Mutational analysis of a minibinder against an L,D-TPase catalytic domain-containing protein

The target, an L,D-TPase catalytic domain-containing protein from Alphaproteobacteria (possibly a single domain of it): MAVRLSQAAQTGAENLEYRDGRLRWSAGSAPAAVGRAGVKVDKHEGDGATPAGTHPLLSILYRPDRIVAPLSRLSVKPLAPSDGWVDDPRDANYNRHVSLPYPASAERMWREDDLYDALVVIGYNMEPVVPGAGSAIFLHFGRPDFAPTAGCIAVEREVLLGLLPLLGPGSKISITG

The starting minibinder, 63 residues long: MMTIDEEYKAAMKEANELYLEALEKYDMTEKQLKQQHGYFKNALAMLEAIYAEKFRKEKEANQ

Structure prediction before any mutation:
């Protein structure tokens, strides 16, 4: 863990912006897929929308059986087969990481495809959590056909892997339609 | 507080430290080391592009 909490820990930390079909940073941009319902301010669980606004980038999860740990100043932690993310709005752990099996609905993070081989947790609806406002918003790898997501933001694999080392405490993503 | 040049040097130092920490932390195969080196090279290239743009903007603002 980084032990310094000063503003110096944020030197060189990139911020990201999604706008007009592209993920953007200070030196470039790349195509990005978002939820099939587009970008919405008034997002709800299951609506297929990507949440508008500025959200913190919190941490990185990755498949240790498939890739080496990404380089980043954000927290980097391995996924395990038992990792879940609660999407039941009535559950006390709504929009939080849990261990499977779990008594409420939770997304299995250990996917068969490569979409979550690396991902960034976007801190939408996490501090505080509003029941039903949406869950499990990640920045992850895109499908080969670049299909819309259920609300996450997806980019090409090499783009995401190249951005991860530039992200650190204080990095944010701003999302506009 | 920091000049853009100081930020650049700090960012390059941090990237190097991340890379060296990964080499110490993980017992990697030859394939995994190549992958990790690739991440490091990409990080350096992106930092160079970012700071080239920041230096350019600073020069414009001072004219």
């Amino acid at each position: 863990m980084a032990v310094r909490l000063s503003q110096a820990a944020q030197t060189g930390a990139e911020n990201l912006e999604y706008r007009d079909g592209r993920l953007r940073w200070s030196a470039g941009s790349a195509p990005a897929a978002v939820g099939r319902a587009g970008v919405k301010v008034d997002k709800h669980e299951g609506d297929g929308a990507t949440p508008a606004g500025t959200h913190p980038l919190l941490s990185i999860l990755y498949r240790p059986d498939r890739i080496v740990a990404p380089l980043s100043r954000l927290s980097v932690k391995p996924l395990a087969p038992s990792d879940g993310w609660v999407d039941d709005p009535r559950d006390a752990n709504y929009n939080r990481h849990v261990s499977l099996p779990y008594p409420a609905s939770a997304e299995r993070m250990w996917r068969e495809d490569d979409l979550y081989d690396a991902l960034v947790v976007i801190g939408y609806n996490m501090e505080p959590v509003v029941p039903g406002a949406g869950s499990a918003i990640f920045l992850h790898f895109g499908r080969p056909d670049f299909a819309p997501t259920a609300g996450c933001i997806a980019v090409e694999r090499e783009v995401l892997l190249g951005l991860l080392p530039l992200l650190g405490p204080g990095s944010k993503i701003s999302i506009t339609g | 507080m920091m000049t853009i040049d100081e930020e650049y040097k700090a960012a390059m130092k941090e990237a190097n430290e991340l890379y060296l920490e990964a080499l110490e932390k993980y017992d990697m195969t030859e394939k995994q080391l190549k992958q990790q080196h690739g991440y490091f090279k990409n990080a350096l290239a992106m930092l160079e592009a970012i700071y080239a743009e920041k230096f350019r903007k600073e020069k414009e603002a001072n004219q």

The site centred on a target loop running from Arg66 to Arg73 and a helix bearing Leu161, Gly162, Pro165 and Leu166. The binder's second helix lay against both, while its first helix met target Thr11, Ser72 and Arg73. All structures were computer models, and all binding effects were predicted from them rather than measured. Each mutant was made from, and compared with, the current lead, initially the starting design.

Q35Y was expected to hurt binding severely. Gln35, in the binder's second helix, had rested against target Val68 and hydrogen-bonded to its backbone. With tyrosine there, the complex could not be modelled reliably, suggesting that a bulky ring was a poor substitute for the slender amide beside this loop.

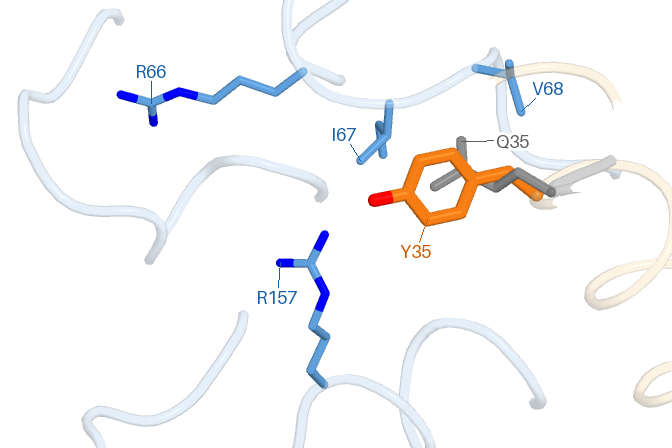
Q35Y overlaid on the earlier design's pose, with the old side chain gray, the new one orange and target Arg66, Ile67, Val68 and Arg157 blue. In every panel, a dashed line is a polar contact in that particular model; a bond that most other predictions lack is treated as absent in the text.

Q36F was also expected to hurt greatly. Binder Gln36 had contacted target Val68 and Leu71 and formed a hydrogen bond to the Ala69 backbone. The mutant had no dependable binding geometry. Although those neighbours are nonpolar, a rigid phenyl ring may have been the wrong shape to fit beside them.

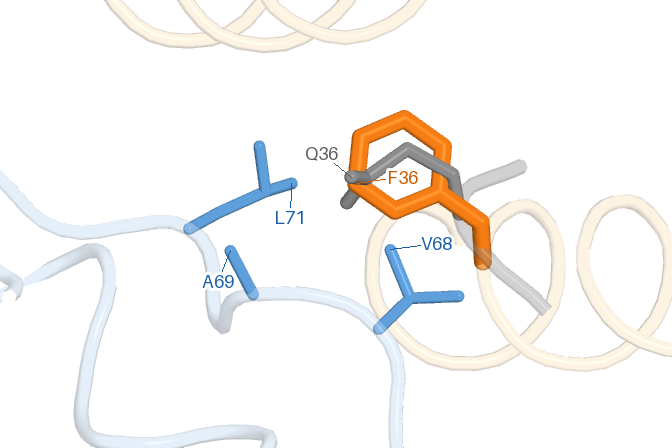
Q36F beside target Val68, Ala69 and Leu71.

The pair Q36R + N42V was expected to hurt badly. Binder Asn42 had only grazed target Glu158, whereas Gln36 sat against the loop, and the mutant's placement was uncertain. A charged arginine next to target Val68 and Leu71 was a plausible cause, but valine is also unfavourable in helices, and the effects were not separated.

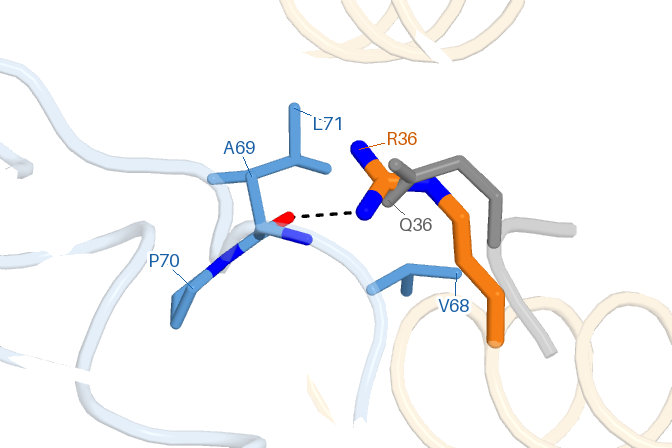
Q36R with target Val68, Ala69, Pro70 and Leu71.

Farther along the second helix, Y51E + E53D was expected to hurt considerably. Binder Tyr51 and Glu53 had made only marginal contact with target Gly12 and Ser26, respectively, yet no convincing complex emerged after their replacement. The contacts did not explain so large an effect.

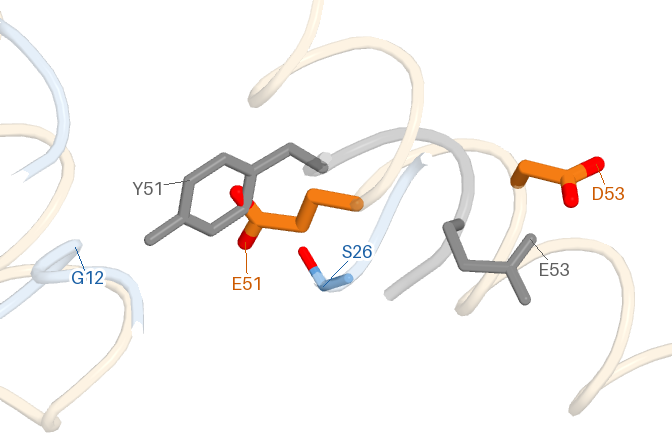
Y51E + E53D overlaid on the earlier pose, near target Gly12 and Ser26.

In the first helix, L18W was expected to hurt a great deal. Binder Leu18 had lain against target Ser72 and Arg73, at the end of the loop. The tryptophan mutant could not be positioned with confidence, possibly because the indole needed more room than was available.

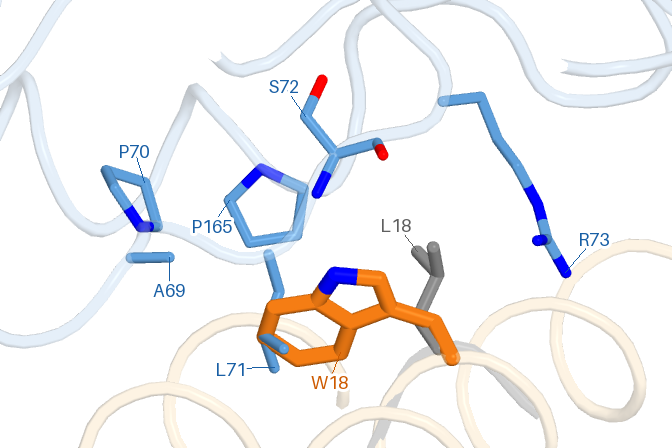
L18W overlaid on the earlier pose, with target Ala69 through Arg73 and Pro165.

Together, Q35Y + F40W were expected to hurt severely. Binder Phe40 had only brushed target Leu71, while Gln35 had supplied a hydrogen bond to the target's Val68 backbone. No reliable pose was obtained. Because Q35Y alone had been very damaging, the result said little about tryptophan at position 40.

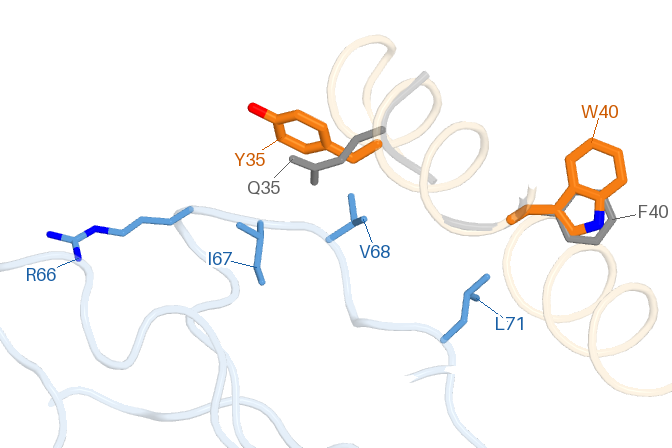
Q35Y + F40W overlaid on the earlier pose, with target Arg66, Ile67, Val68 and Leu71.

D5E + L18M was expected neither to help nor to hurt, and was not retained. Binder position 5 had no persistent target contact with either acid. Met18 touched target Leu71 and Ser72, where leucine had touched Ser72 and Arg73, so a flexible nonpolar side chain of similar size apparently traded one contact for another.

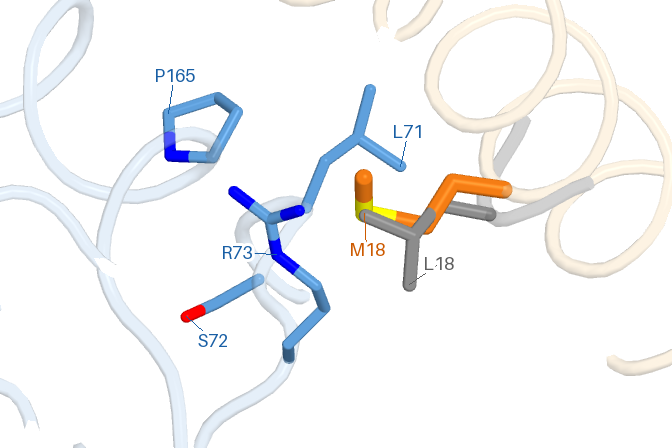
L18M beside target Leu71, Ser72, Arg73 and Pro165.

With one mutation in each helix, E14Y + Y39V was expected to hurt greatly. Binder Glu14 had skimmed target Arg4, Ala8, Thr11 and Arg73, whereas Tyr39 had spanned Val68, Pro70 and Leu71 in the target loop and Leu161 in the helix. The mutant's pose was unresolved. A short, branched valine may have left this space unfilled, although the new tyrosine at position 14 could also have contributed.

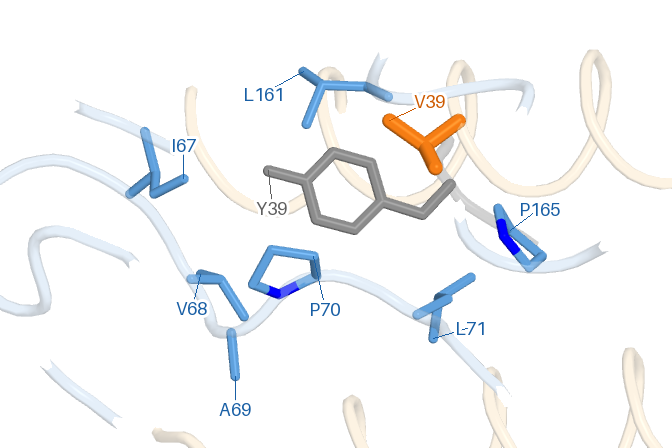
Y39V among target Ile67 through Leu71, Leu161 and Pro165.

F40Y + A43H was expected to help greatly, and this mutant became the current lead. Binder Tyr40, like the phenylalanine, made only glancing contact with target Leu71. His43 kept alanine's contact with target Pro165, while binder Met46 lost its contact with Leu163. An imidazole might cover the proline ring better than a methyl group does, but the contacts did not clearly explain the gain, and neither mutation was tested alone.

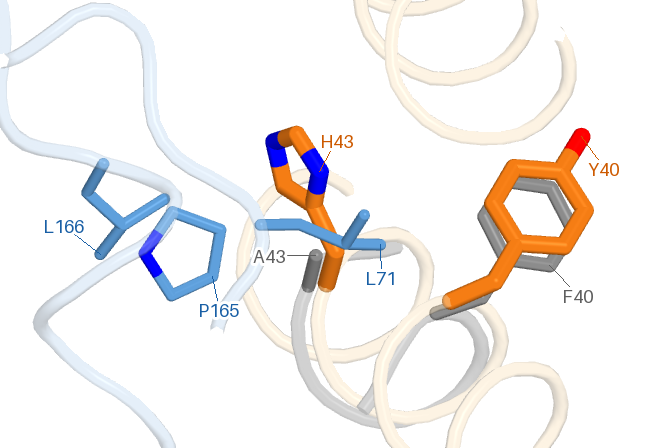
F40Y + A43H with target Leu71, Pro165 and Leu166.

On this background, L18E was expected to hurt badly. Leucine had still been resting on target Ser72 and Arg73, and glutamate left no trustworthy model of the complex. The nearby arginine might have offered a salt bridge, but nonpolar packing seemed to matter more here than a complementary charge.

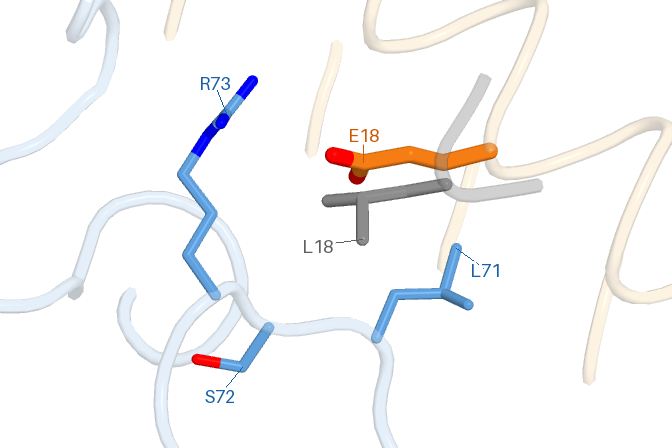
L18E next to target Leu71, Ser72 and Arg73.

Y39Q was expected to make little difference, so the tyrosine stayed. Its ring had covered target Val68, Pro70 and Leu71. Glutamine retained the Leu71 contact and added a hydrogen bond to that residue's backbone, while binder Leu18 lost contact with target Arg73. The new bond may have offset the reduced packing, something a valine side chain could not do.

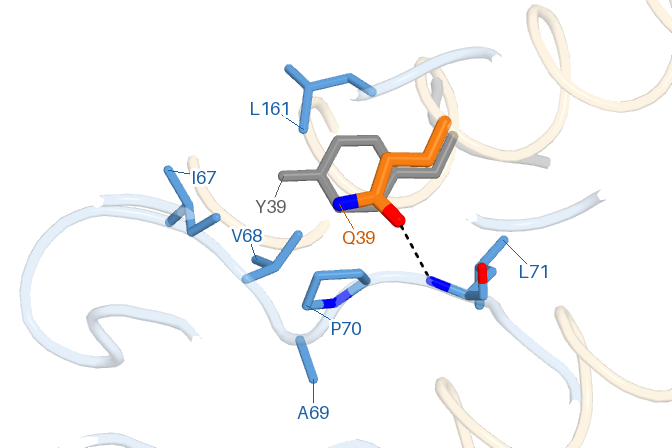
Y39Q among target Ile67 through Leu71 and Leu161.

No appreciable change was expected from M46N + A61E, which was set aside. Binder Met46 had packed against target Trp25, Gly162 and Leu166, whereas Asn46 hydrogen-bonded to the Gly162 backbone. Binder Ile50 lost contact with target Glu14, and position 61 had no steady contact before or after. Again, a backbone hydrogen bond appeared to compensate for lost nonpolar contact.

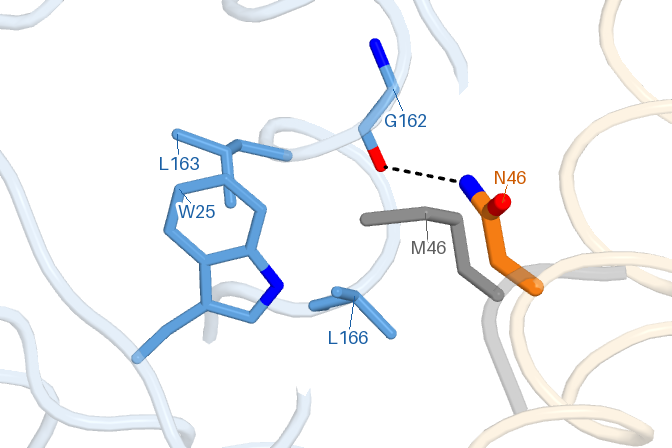
M46N with target Trp25, Gly162, Leu163 and Leu166.

The first-helix pair A10W + L18G was expected to hurt severely. Binder Ala10 had touched target Thr11, and Leu18 had met Ser72 and Arg73, but the mutant could not be placed reliably. Glycine removed the side chain at position 18 and may have loosened the helix, while tryptophan may have crowded target Thr11. Either could have accounted for the loss.

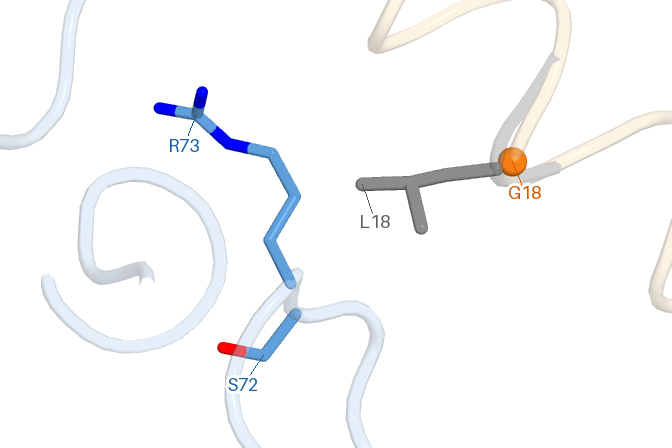
L18G overlaid on the earlier pose, beside target Ser72 and Arg73.

Q36M + N42L was expected to help, and both mutations were carried forward. Binder Met36 gave up the hydrogen bond to target Ala69 but still contacted Val68 and Leu71. Leu42 reached target Leu161 and Gly162, where asparagine had made no lasting contact. Binder Leu18, Met28 and Gln35 also gained contacts with target Leu71, Val68 and Ile67, respectively. Broader nonpolar packing probably outweighed the lost bond, with flexible methionine fitting where phenylalanine had not, though each mutation's share remained unknown.

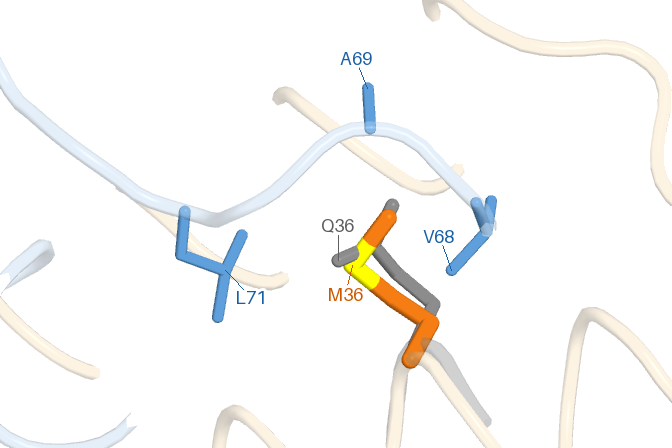
Q36M beside target Val68, Ala69 and Leu71.

The single mutation G38H was expected to help as well, and it entered the current lead. Binder Gly38 had had no stable target contact, whereas histidine lay against target Glu158 and hydrogen-bonded to it. An imidazole can donate a hydrogen bond to a carboxylate, which likely explained the gain, and replacing glycine may also have steadied the second helix.

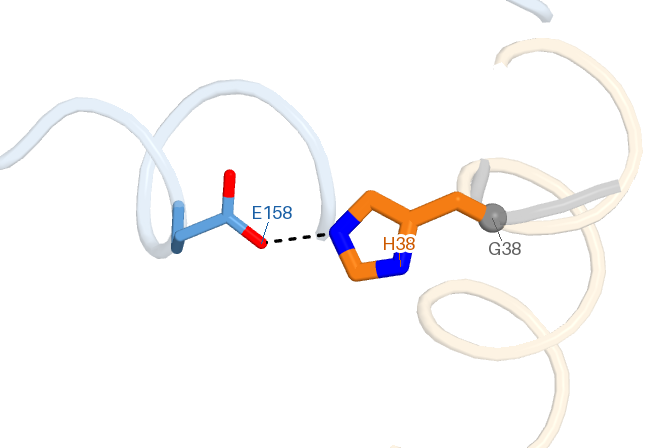
G38H next to target Glu158.

In combination, L42N + H43M were expected to hurt considerably. Binder Asn42 lost leucine's packing against target Leu161 and Gly162 and only grazed Glu158, against which binder His38 no longer packed. Met43 still touched target Pro165, as histidine had. These changes pointed to position 42, but a cost from removing the ring at position 43 could not be excluded.

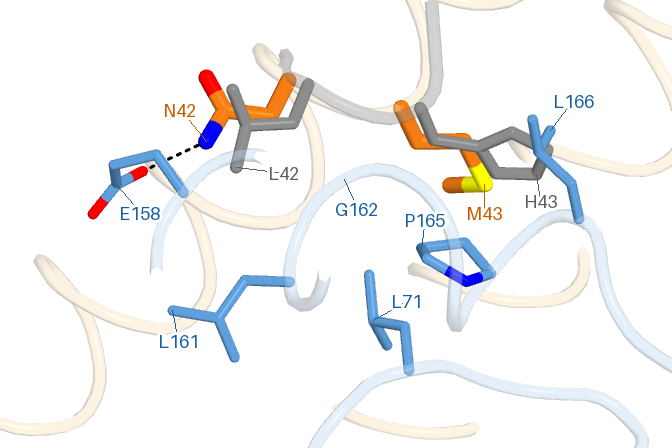
L42N + H43M with target Leu71, Glu158, Leu161, Gly162, Pro165 and Leu166.

A10T + Q35W was expected to hurt greatly and was not kept. Binder Thr10 gained contacts with target Gln10 and Thr11, where alanine in the current lead had no steady ones. Trp35 still touched target Val68 but lost the backbone hydrogen bond and the Ile67 contact, and binder Met28 and Met36 both lost Val68. As with Q35Y, a large ring seemed to disturb the fit against the loop, although Q35W was not tested alone.

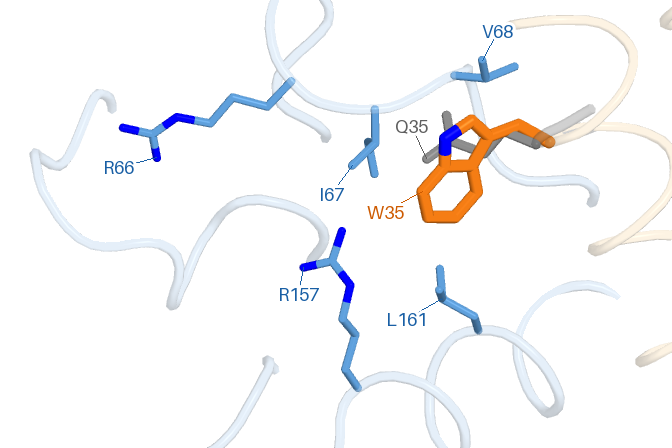
Q35W with target Arg66, Ile67, Val68, Arg157 and Leu161.

The best design overall carried Q36M + G38H + F40Y + N42L + A43H: MMTIDEEYKAAMKEANELYLEALEKYDMTEKQLKQMHHYYKLHLAMLEAIYAEKFRKEKEANQ

Its interface was modelled with confidence, and it was predicted to bind far better than the starting design.

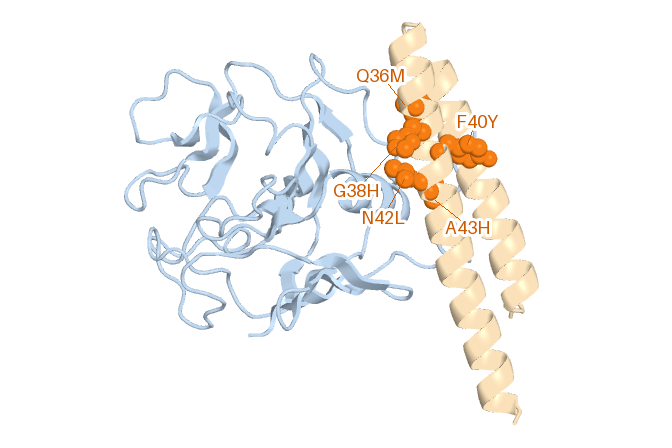
The whole final complex, with the target pale blue, the binder pale orange and side chains that differ from the start shown as orange spheres.

Overall, the predictions favoured a binder whose second helix engaged both the target loop and the adjacent helix. Against target Ile67 to Leu71, they favoured glutamine at binder position 35 for its backbone hydrogen bond, a flexible methionine at 36, and either tyrosine or a hydrogen-bonding glutamine at 39. Binder Tyr26, Met28 and Gln32 added packing along this loop, and position 18 called for a medium-sized nonpolar residue, leucine or methionine, near target Ser72.

Against the target helix, the preferred binder residues were His38 bonding to Glu158, Leu42 covering Leu161 and Gly162, and His43 lying on Pro165. Of these, only His38 was tested alone, since Leu42 arrived with Met36 and His43 with Tyr40. Binder Met46, Leu47 and Ile50 gathered around target Leu166, although position 46 also tolerated asparagine. The predictions disfavoured aromatic rings at binder positions 35 and 36 and tryptophan or glutamate at 18. On the weaker evidence of paired mutations, they also argued against glycine at 18, arginine at 36, valine at 39, a return to asparagine at 42, and Y51E + E53D.